A nanobody against a bacterial dihydrodiol dehydrogenase

The target is a bacterial dihydrodiol dehydrogenase, possibly just one domain of it: MSDANDGIVRVGESFGIGNEFTGVRVRKVWTRQGERLELSVPRRGYRILLDAMQLEIVAAQEPEKFSELFARKLGSEDE

The starting binder is a 112-residue nanobody: EVQLVESGGGLVQAGGSLRLSCVASGINIRNLYLAWYRQPPGNERDWVATIDIAEIDYADSVKGRFTVSRDNAKNTLYLQMNSLEPEDTATYYCWDFYNKIWGQGTLVTVSS

A model of the two together, with the target as the first chain:
Amino acid sequence: MSDANDGIVRVGESFGIGNEFTGVRVRKVWTRQGERLELSVPRRGYRILLDAMQLEIVAAQEPEKFSELFARKLGSEDE
Amino acid sequence: EVQLVESGGGLVQAGGSLRLSCVASGINIRNLYLAWYRQPPGNERDWVATIDIAEIDYADSVKGRFTVSRDNAKNTLYLQMNSLEPEDTATYYCWDFYNKIWGQGTLVTVSS
Repeated sequence: MSDANDGIVRVGESFGIGNEFTGVRVRKVWTRQGERLELSVPRRGYRILLDAMQLEIVAAQEPEKFSELFARKLGSEDE
Repeated sequence: EVQLVESGGGLVQAGGSLRLSCVASGINIRNLYLAWYRQPPGNERDWVATIDIAEIDYADSVKGRFTVSRDNAKNTLYLQMNSLEPEDTATYYCWDFYNKIWGQGTLVTVSS
């Protein structure tokens, strides 16, 4: 049984989704408080764990929302 | 208070080896998602390798030459660097994806 500082006790197999600009590593993780989807972008130092409620919110978005976020992020990062 | 402290850098001839250490305090690094990055003089910080509970991944430029490991008893992450090249000259940093903190870095200079 693993005892990671971030509460993760087990991880699934990872896979990648990428294009000519970026690559994202994806896997399911199990924490003491439930399941999460892990998204990470090692090249940028990014990592997030999303639970089912957060993923439902993501699934409810129109693609335009992410296009707007992407356009604002070109060349900059917010806190 | 969480801190990461890198050490082990220095001057080395091309083809040589060094082992870098990243000692953590205020957190337990066992199975934690951690990384090594490096910043060559006058350049942006580049990813070198990541380690977590299940996987270790390396940038293509260091595969086969660098090895990441951790010693949970010493709360320390290591980077073993072999077959060093002048292009490996950089300040090396460890990164904690969970707490979003950097160490202060350790300078590695590889001379030809």

The site spans the target's N-terminal loop (A4 to I8), strand residues V9 to V11, loop residue S14, further strands carrying R25, R27, E38, S40 and G45 to R47, and a helical turn at P42. The binder's CDR1 lies near target D6 and S40, CDR2 faces V11, R25 and R27, CDR3 runs along G45 to R47, and the framework meets P42. Numbering is sequential along each chain, not by an antibody scheme.

All structures and binding outcomes here are computed, not measured. Every swap is made in the binder, on the best design so far, called the template.

Design 1. With N31E and I53M, the binder likely ranks alongside the template, here the starting sequence. In CDR1, N31 has no lasting contact, whereas E31 hydrogen-bonds to target N5. In CDR2, M53 rests on target V11 just as I53 does. Binder Y98 gains contact with target N5 and R47, but binder D57 loses its salt bridge to R25, so gains and losses may cancel. Neither swap is kept.

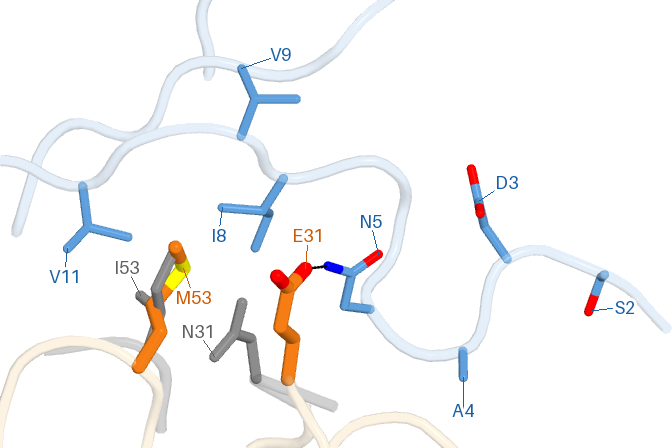
I53M and N31E near target N5, I8, V9 and V11, with old side chains gray, new ones orange and target residues blue. These views use one predicted model apiece and draw its polar contacts as dashes; only those that persist from model to model count as bonds in the text.

Design 2. The T50F, D52Y and I53W swaps boost predicted affinity. T50 only grazes target P42, while F50 lies against both P42 and R25. D52 forms salt bridges with target R25 and R27 but sits close to the like-charged E38; Y52 instead contacts V11, R27 and E38 and hydrogen-bonds to E38. W53 extends the contact at V11 across target I8 to V11. Broader coverage and relief of charge repulsion plausibly both help, though the swaps cannot be credited separately. This becomes the template.

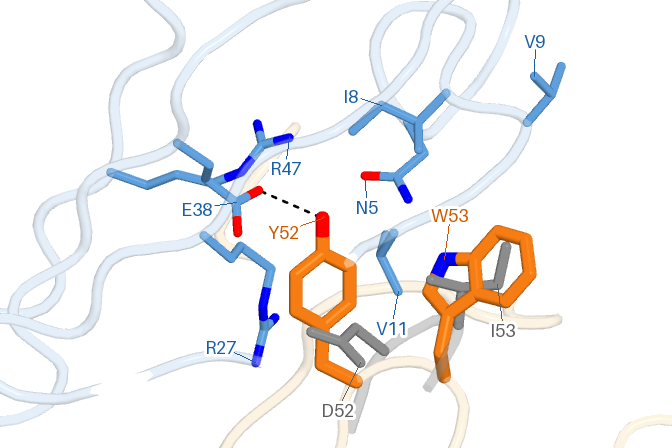
D52Y and I53W beside target I8, V9, V11, R27 and E38.

Design 3. The binder with Y52E and Y98F is predicted to be a far weaker hit than the template. No reliable placement emerges, so only the old contacts can guide us. Y52E trades a hydrogen bond to target E38 for a nearby negative charge, while Y98F removes a hydroxyl from the CDR3 ring that covers target A4 to D6. Either could contribute, and both are dropped.

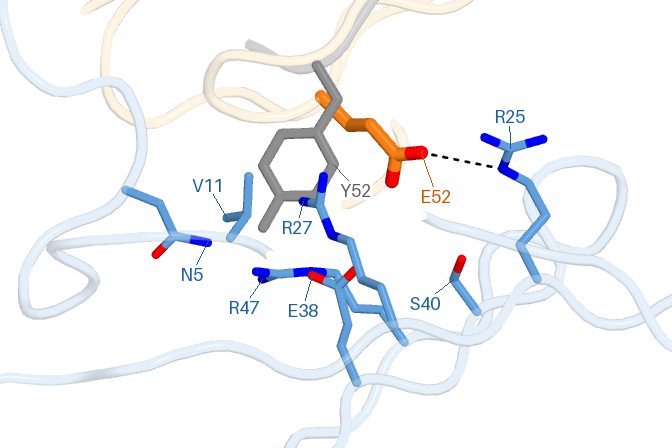
Y52E among target R25, R27 and E38.

Design 4. With Y52Q, W53Y and E55Q, the binder likely ranks far below the template. Its position on the target is uncertain. The swaps remove the ring beside target R27 and E38, shrink the ring over I8 to V11, and neutralize binder E55, which forms salt bridges with R25 and R27. We cannot tell which matters most, and the template stands.

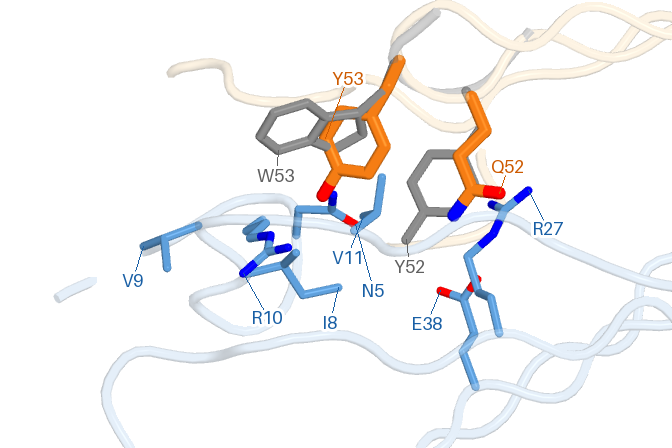
W53Y and Y52Q, laid onto the earlier design's pose, near target I8 to V11, R27 and E38.

Design 5. The N28S and Y98I swaps raise predicted affinity. In CDR1, N28 merely brushes target A4, and S28 makes no consistent contact. Where Y98 covers target A4 to D6, I98 sits against N5 and R47, and neighboring binder N99 gains a hydrogen bond to the A4 backbone. A smaller residue at 98 may let CDR3 settle against this loop, although an effect of S28 is not excluded. Both swaps enter the template.

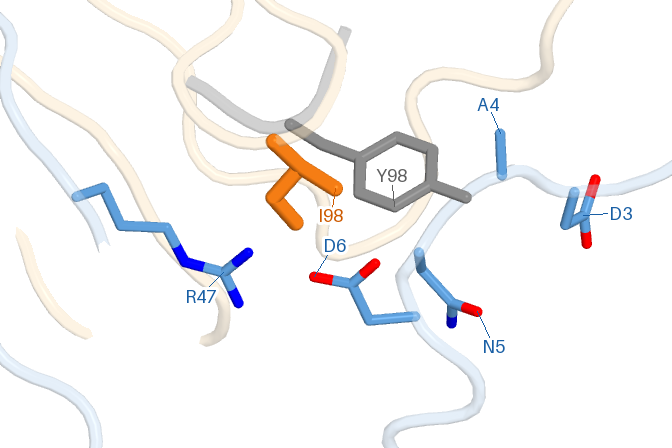
Y98I near target A4, N5, D6 and R47.

Design 6. Carrying Y52F and N99E, the binder is a far weaker predicted hit, with no dependable bound arrangement. F52 keeps the ring but lacks the hydroxyl for bonding to target E38. N99E puts a charge where asparagine bonds to the target A4 backbone. The hydroxyl may matter, but this pair cannot prove it. Both swaps are discarded.

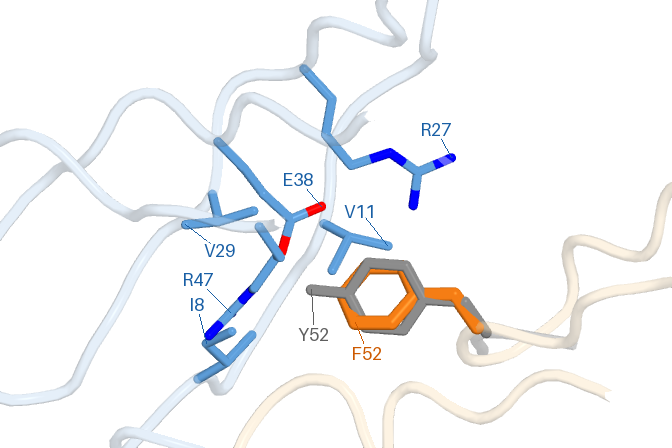
Y52F, laid onto the earlier design's pose, beside target R27 and E38.

Design 7. With Y52D and W53L, the binder is expected to rank far below the template. D52 recovers its salt bridges to target R25 and R27 but again crowds the charge of E38. L53 only skims target I8, where tryptophan covers V9 to V11. Binder W95 also loses its hydrogen bond to the target G45 backbone, suggesting that the disturbance spreads beyond CDR2. The template is unchanged.

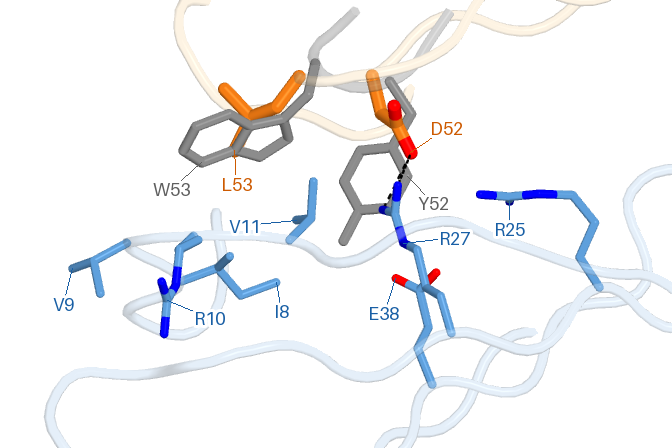
Y52D and W53L facing target I8 to V11, R25, R27 and E38.

Design 8. Y52D alone severely compromises predicted affinity. The salt bridges to target R25 and R27 return, at the cost of the ring's contacts and its hydrogen bond to E38. Binder Y33 also loses its packing against target S40, and W53 against V9. Nearby arginines make an acid look attractive here, but with E38 alongside, a neutral ring that donates a hydrogen bond apparently fits much better. Y52 stays.

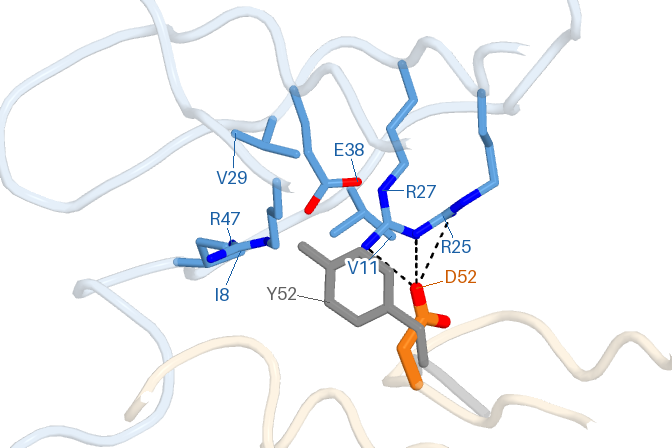
Y52D among target R25, R27 and E38.

Design 9. The binder with I98N is a stronger predicted hit than the template. I98 leans on target N5 and R47, whereas N98 hydrogen-bonds to D6. The gain comes even though binder F97 loses contact with target P42. A small amide probably suits this polar loop better than a hydrocarbon does. N98 joins the template.

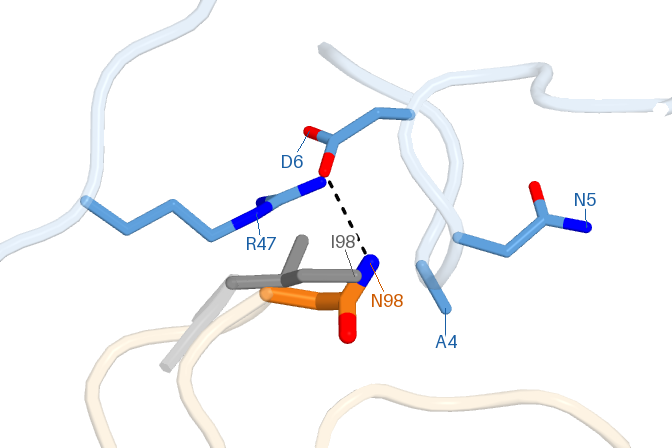
I98N beside target A4, N5, D6 and R47.

Design 10. With Y33W, the binder likely falls far below the template, and no convincing complex forms in the prediction. In CDR1, Y33 nestles among target E38, S40 and R47 and hydrogen-bonds to S40. Tryptophan is bulkier and has no hydroxyl, so it may neither fit that space nor reproduce the bond. Y33 is retained.

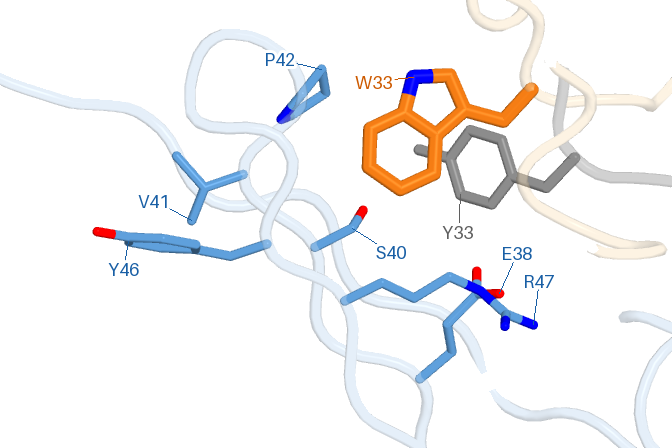
Y33W near target E38, S40 and R47.

Design 11. The Y33F, F50S and F97Y swaps sharply reduce predicted affinity, leaving the binding geometry unresolved. They remove the hydroxyl that bonds to target S40, take away the ring against R25 and P42, and add a hydroxyl to the CDR3 ring lying along G45 to R47. Their effects cannot be separated, and none is kept.

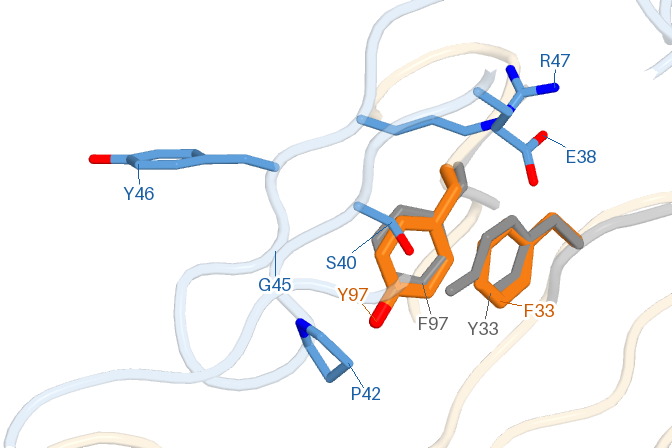
F97Y and Y33F near target E38, S40 and G45 to R47.

Design 12. With only W53L, the binder is a far weaker predicted hit. Tryptophan spans target I8, V9, R10 and V11, while leucine reaches only V11. Binder Y33 also loses contact with target E38. Hydrophobicity alone seems insufficient: this stretch appears to reward a broad, flat side chain. W53 stays.

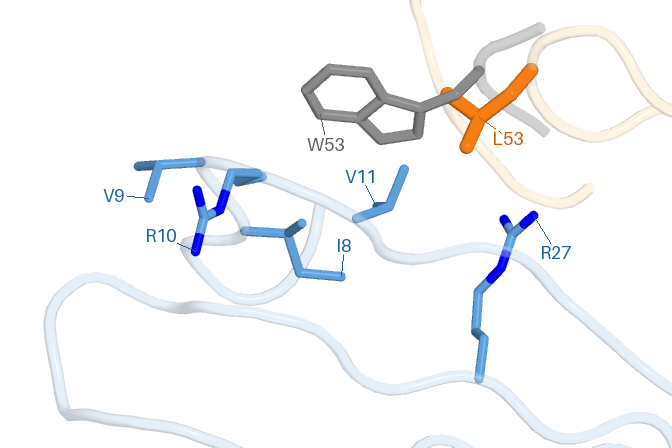
W53L against target I8, V9, R10 and V11.

Design 13. With I27F, Y33F and N98M, the binder likely ranks below the template. F27 touches target A4 as I27 does. F33 still meets target S40 and R47 but loses the S40 hydrogen bond and the E38 contact. M98 gives up the bond to target D6 and rests on N5 and R47. The lost hydrogen bonds are a plausible shared cause, and the swaps are dropped.

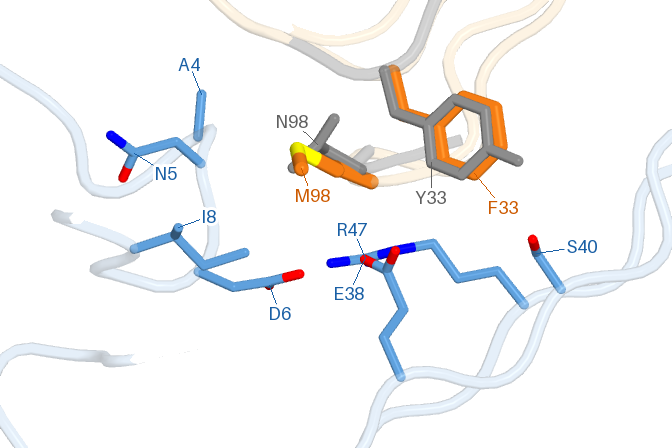
Y33F and N98M near target N5, D6, E38, S40 and R47.

Design 14. Y52E and E55N greatly weaken predicted binding, and the binder finds no well-defined position. Position 52 again brings an acid toward target E38, while position 55 loses the charge that pairs with R25 and R27. This echoes the other replacements of Y52, without isolating either swap. The template stands.

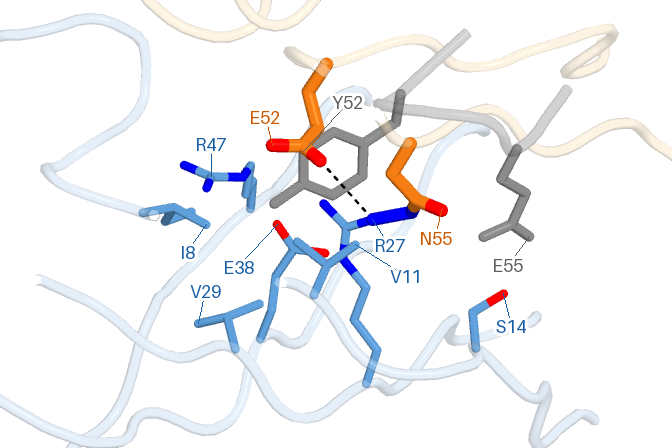
Y52E and E55N near target S14, R27 and E38.

Design 15. The binder with E55Q and N99V is a far weaker predicted hit, and cannot be placed reliably. Glutamine might preserve E55's hydrogen bond to target S14, but not its salt bridges to R25 and R27. Valine's side chain cannot hydrogen-bond to the target A4 backbone as asparagine's can. Y52 is intact here, so at least one of these other positions matters too. Neither swap is kept.

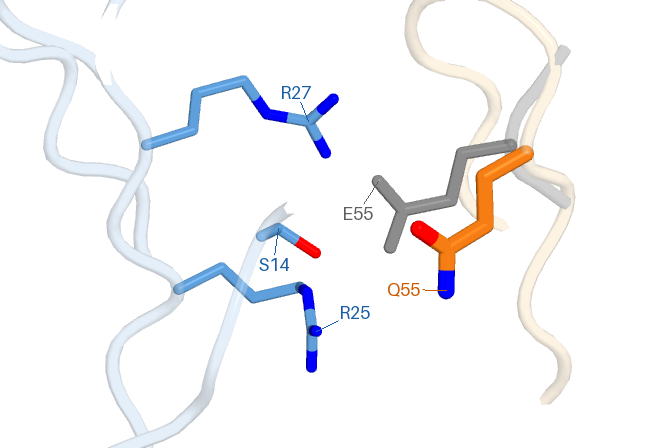
E55Q, laid onto the earlier design's pose, beside target S14, R25 and R27.

Design 16. With F50I, Y52T and F97Y, the binder likely ranks far below the template, again without a trustworthy pose. CDR2 loses the rings that cover target R25, P42, R27 and E38, and CDR3 gains a hydroxyl near G45 to R47. Lost aromatic surface could explain this, but F97Y may contribute. All are discarded.

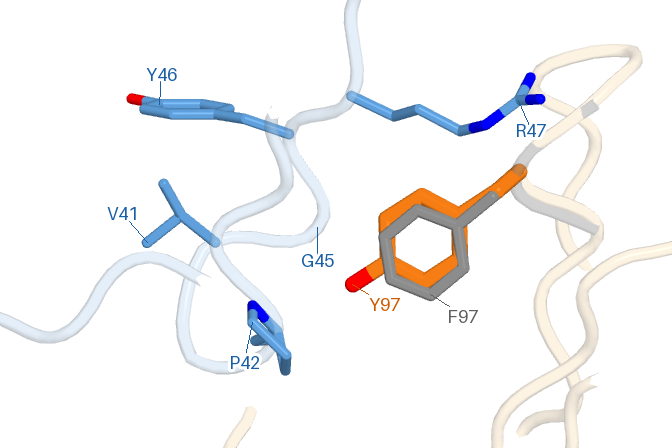
F97Y, laid onto the earlier design's pose, near target P42 and G45 to R47.

The best overall is design 9, carrying N28S, T50F, D52Y, I53W and Y98N relative to the start. It is predicted to bind far better than the starting nanobody, with moderate confidence in the modelled interface.

Its sequence is: EVQLVESGGGLVQAGGSLRLSCVASGISIRNLYLAWYRQPPGNERDWVAFIYWAEIDYADSVKGRFTVSRDNAKNTLYLQMNSLEPEDTATYYCWDFNNKIWGQGTLVTVSS

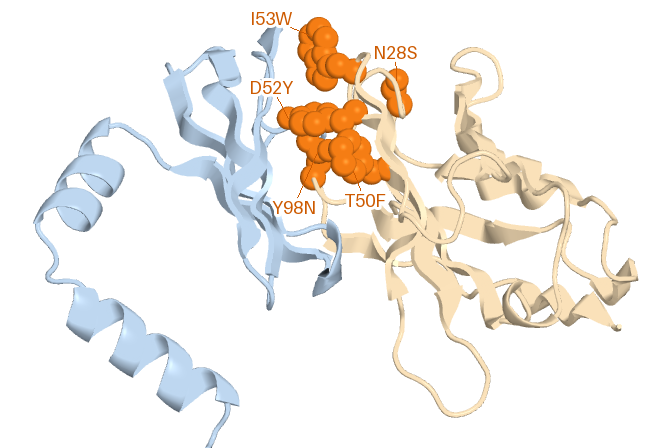
The whole final complex, with the target pale blue, the binder pale orange and side chains that differ from the start as orange spheres.

The predictions favor a binder that covers the target's strands with aromatic rings and meets its polar groups with hydrogen bonds. Single swaps give the clearest evidence: tyrosine at binder position 52 beside target R27 and E38, tryptophan at 53 across I8 to V11, tyrosine at 33 bonding to S40, and asparagine at 98 bonding to D6. Combined swaps give looser support for F50 against target R25 and P42, an acidic E55 facing R25 and R27, F97 along G45 to R47, and N99 at the A4 backbone. Binder Y37, W47 and W95 hold the region from P42 to G45 but are never varied. The predictions argue against an acid at 52, even one that forms salt bridges, against shrinking W53 or enlarging Y33, and against trading the amide at 98 for a hydrophobic side chain.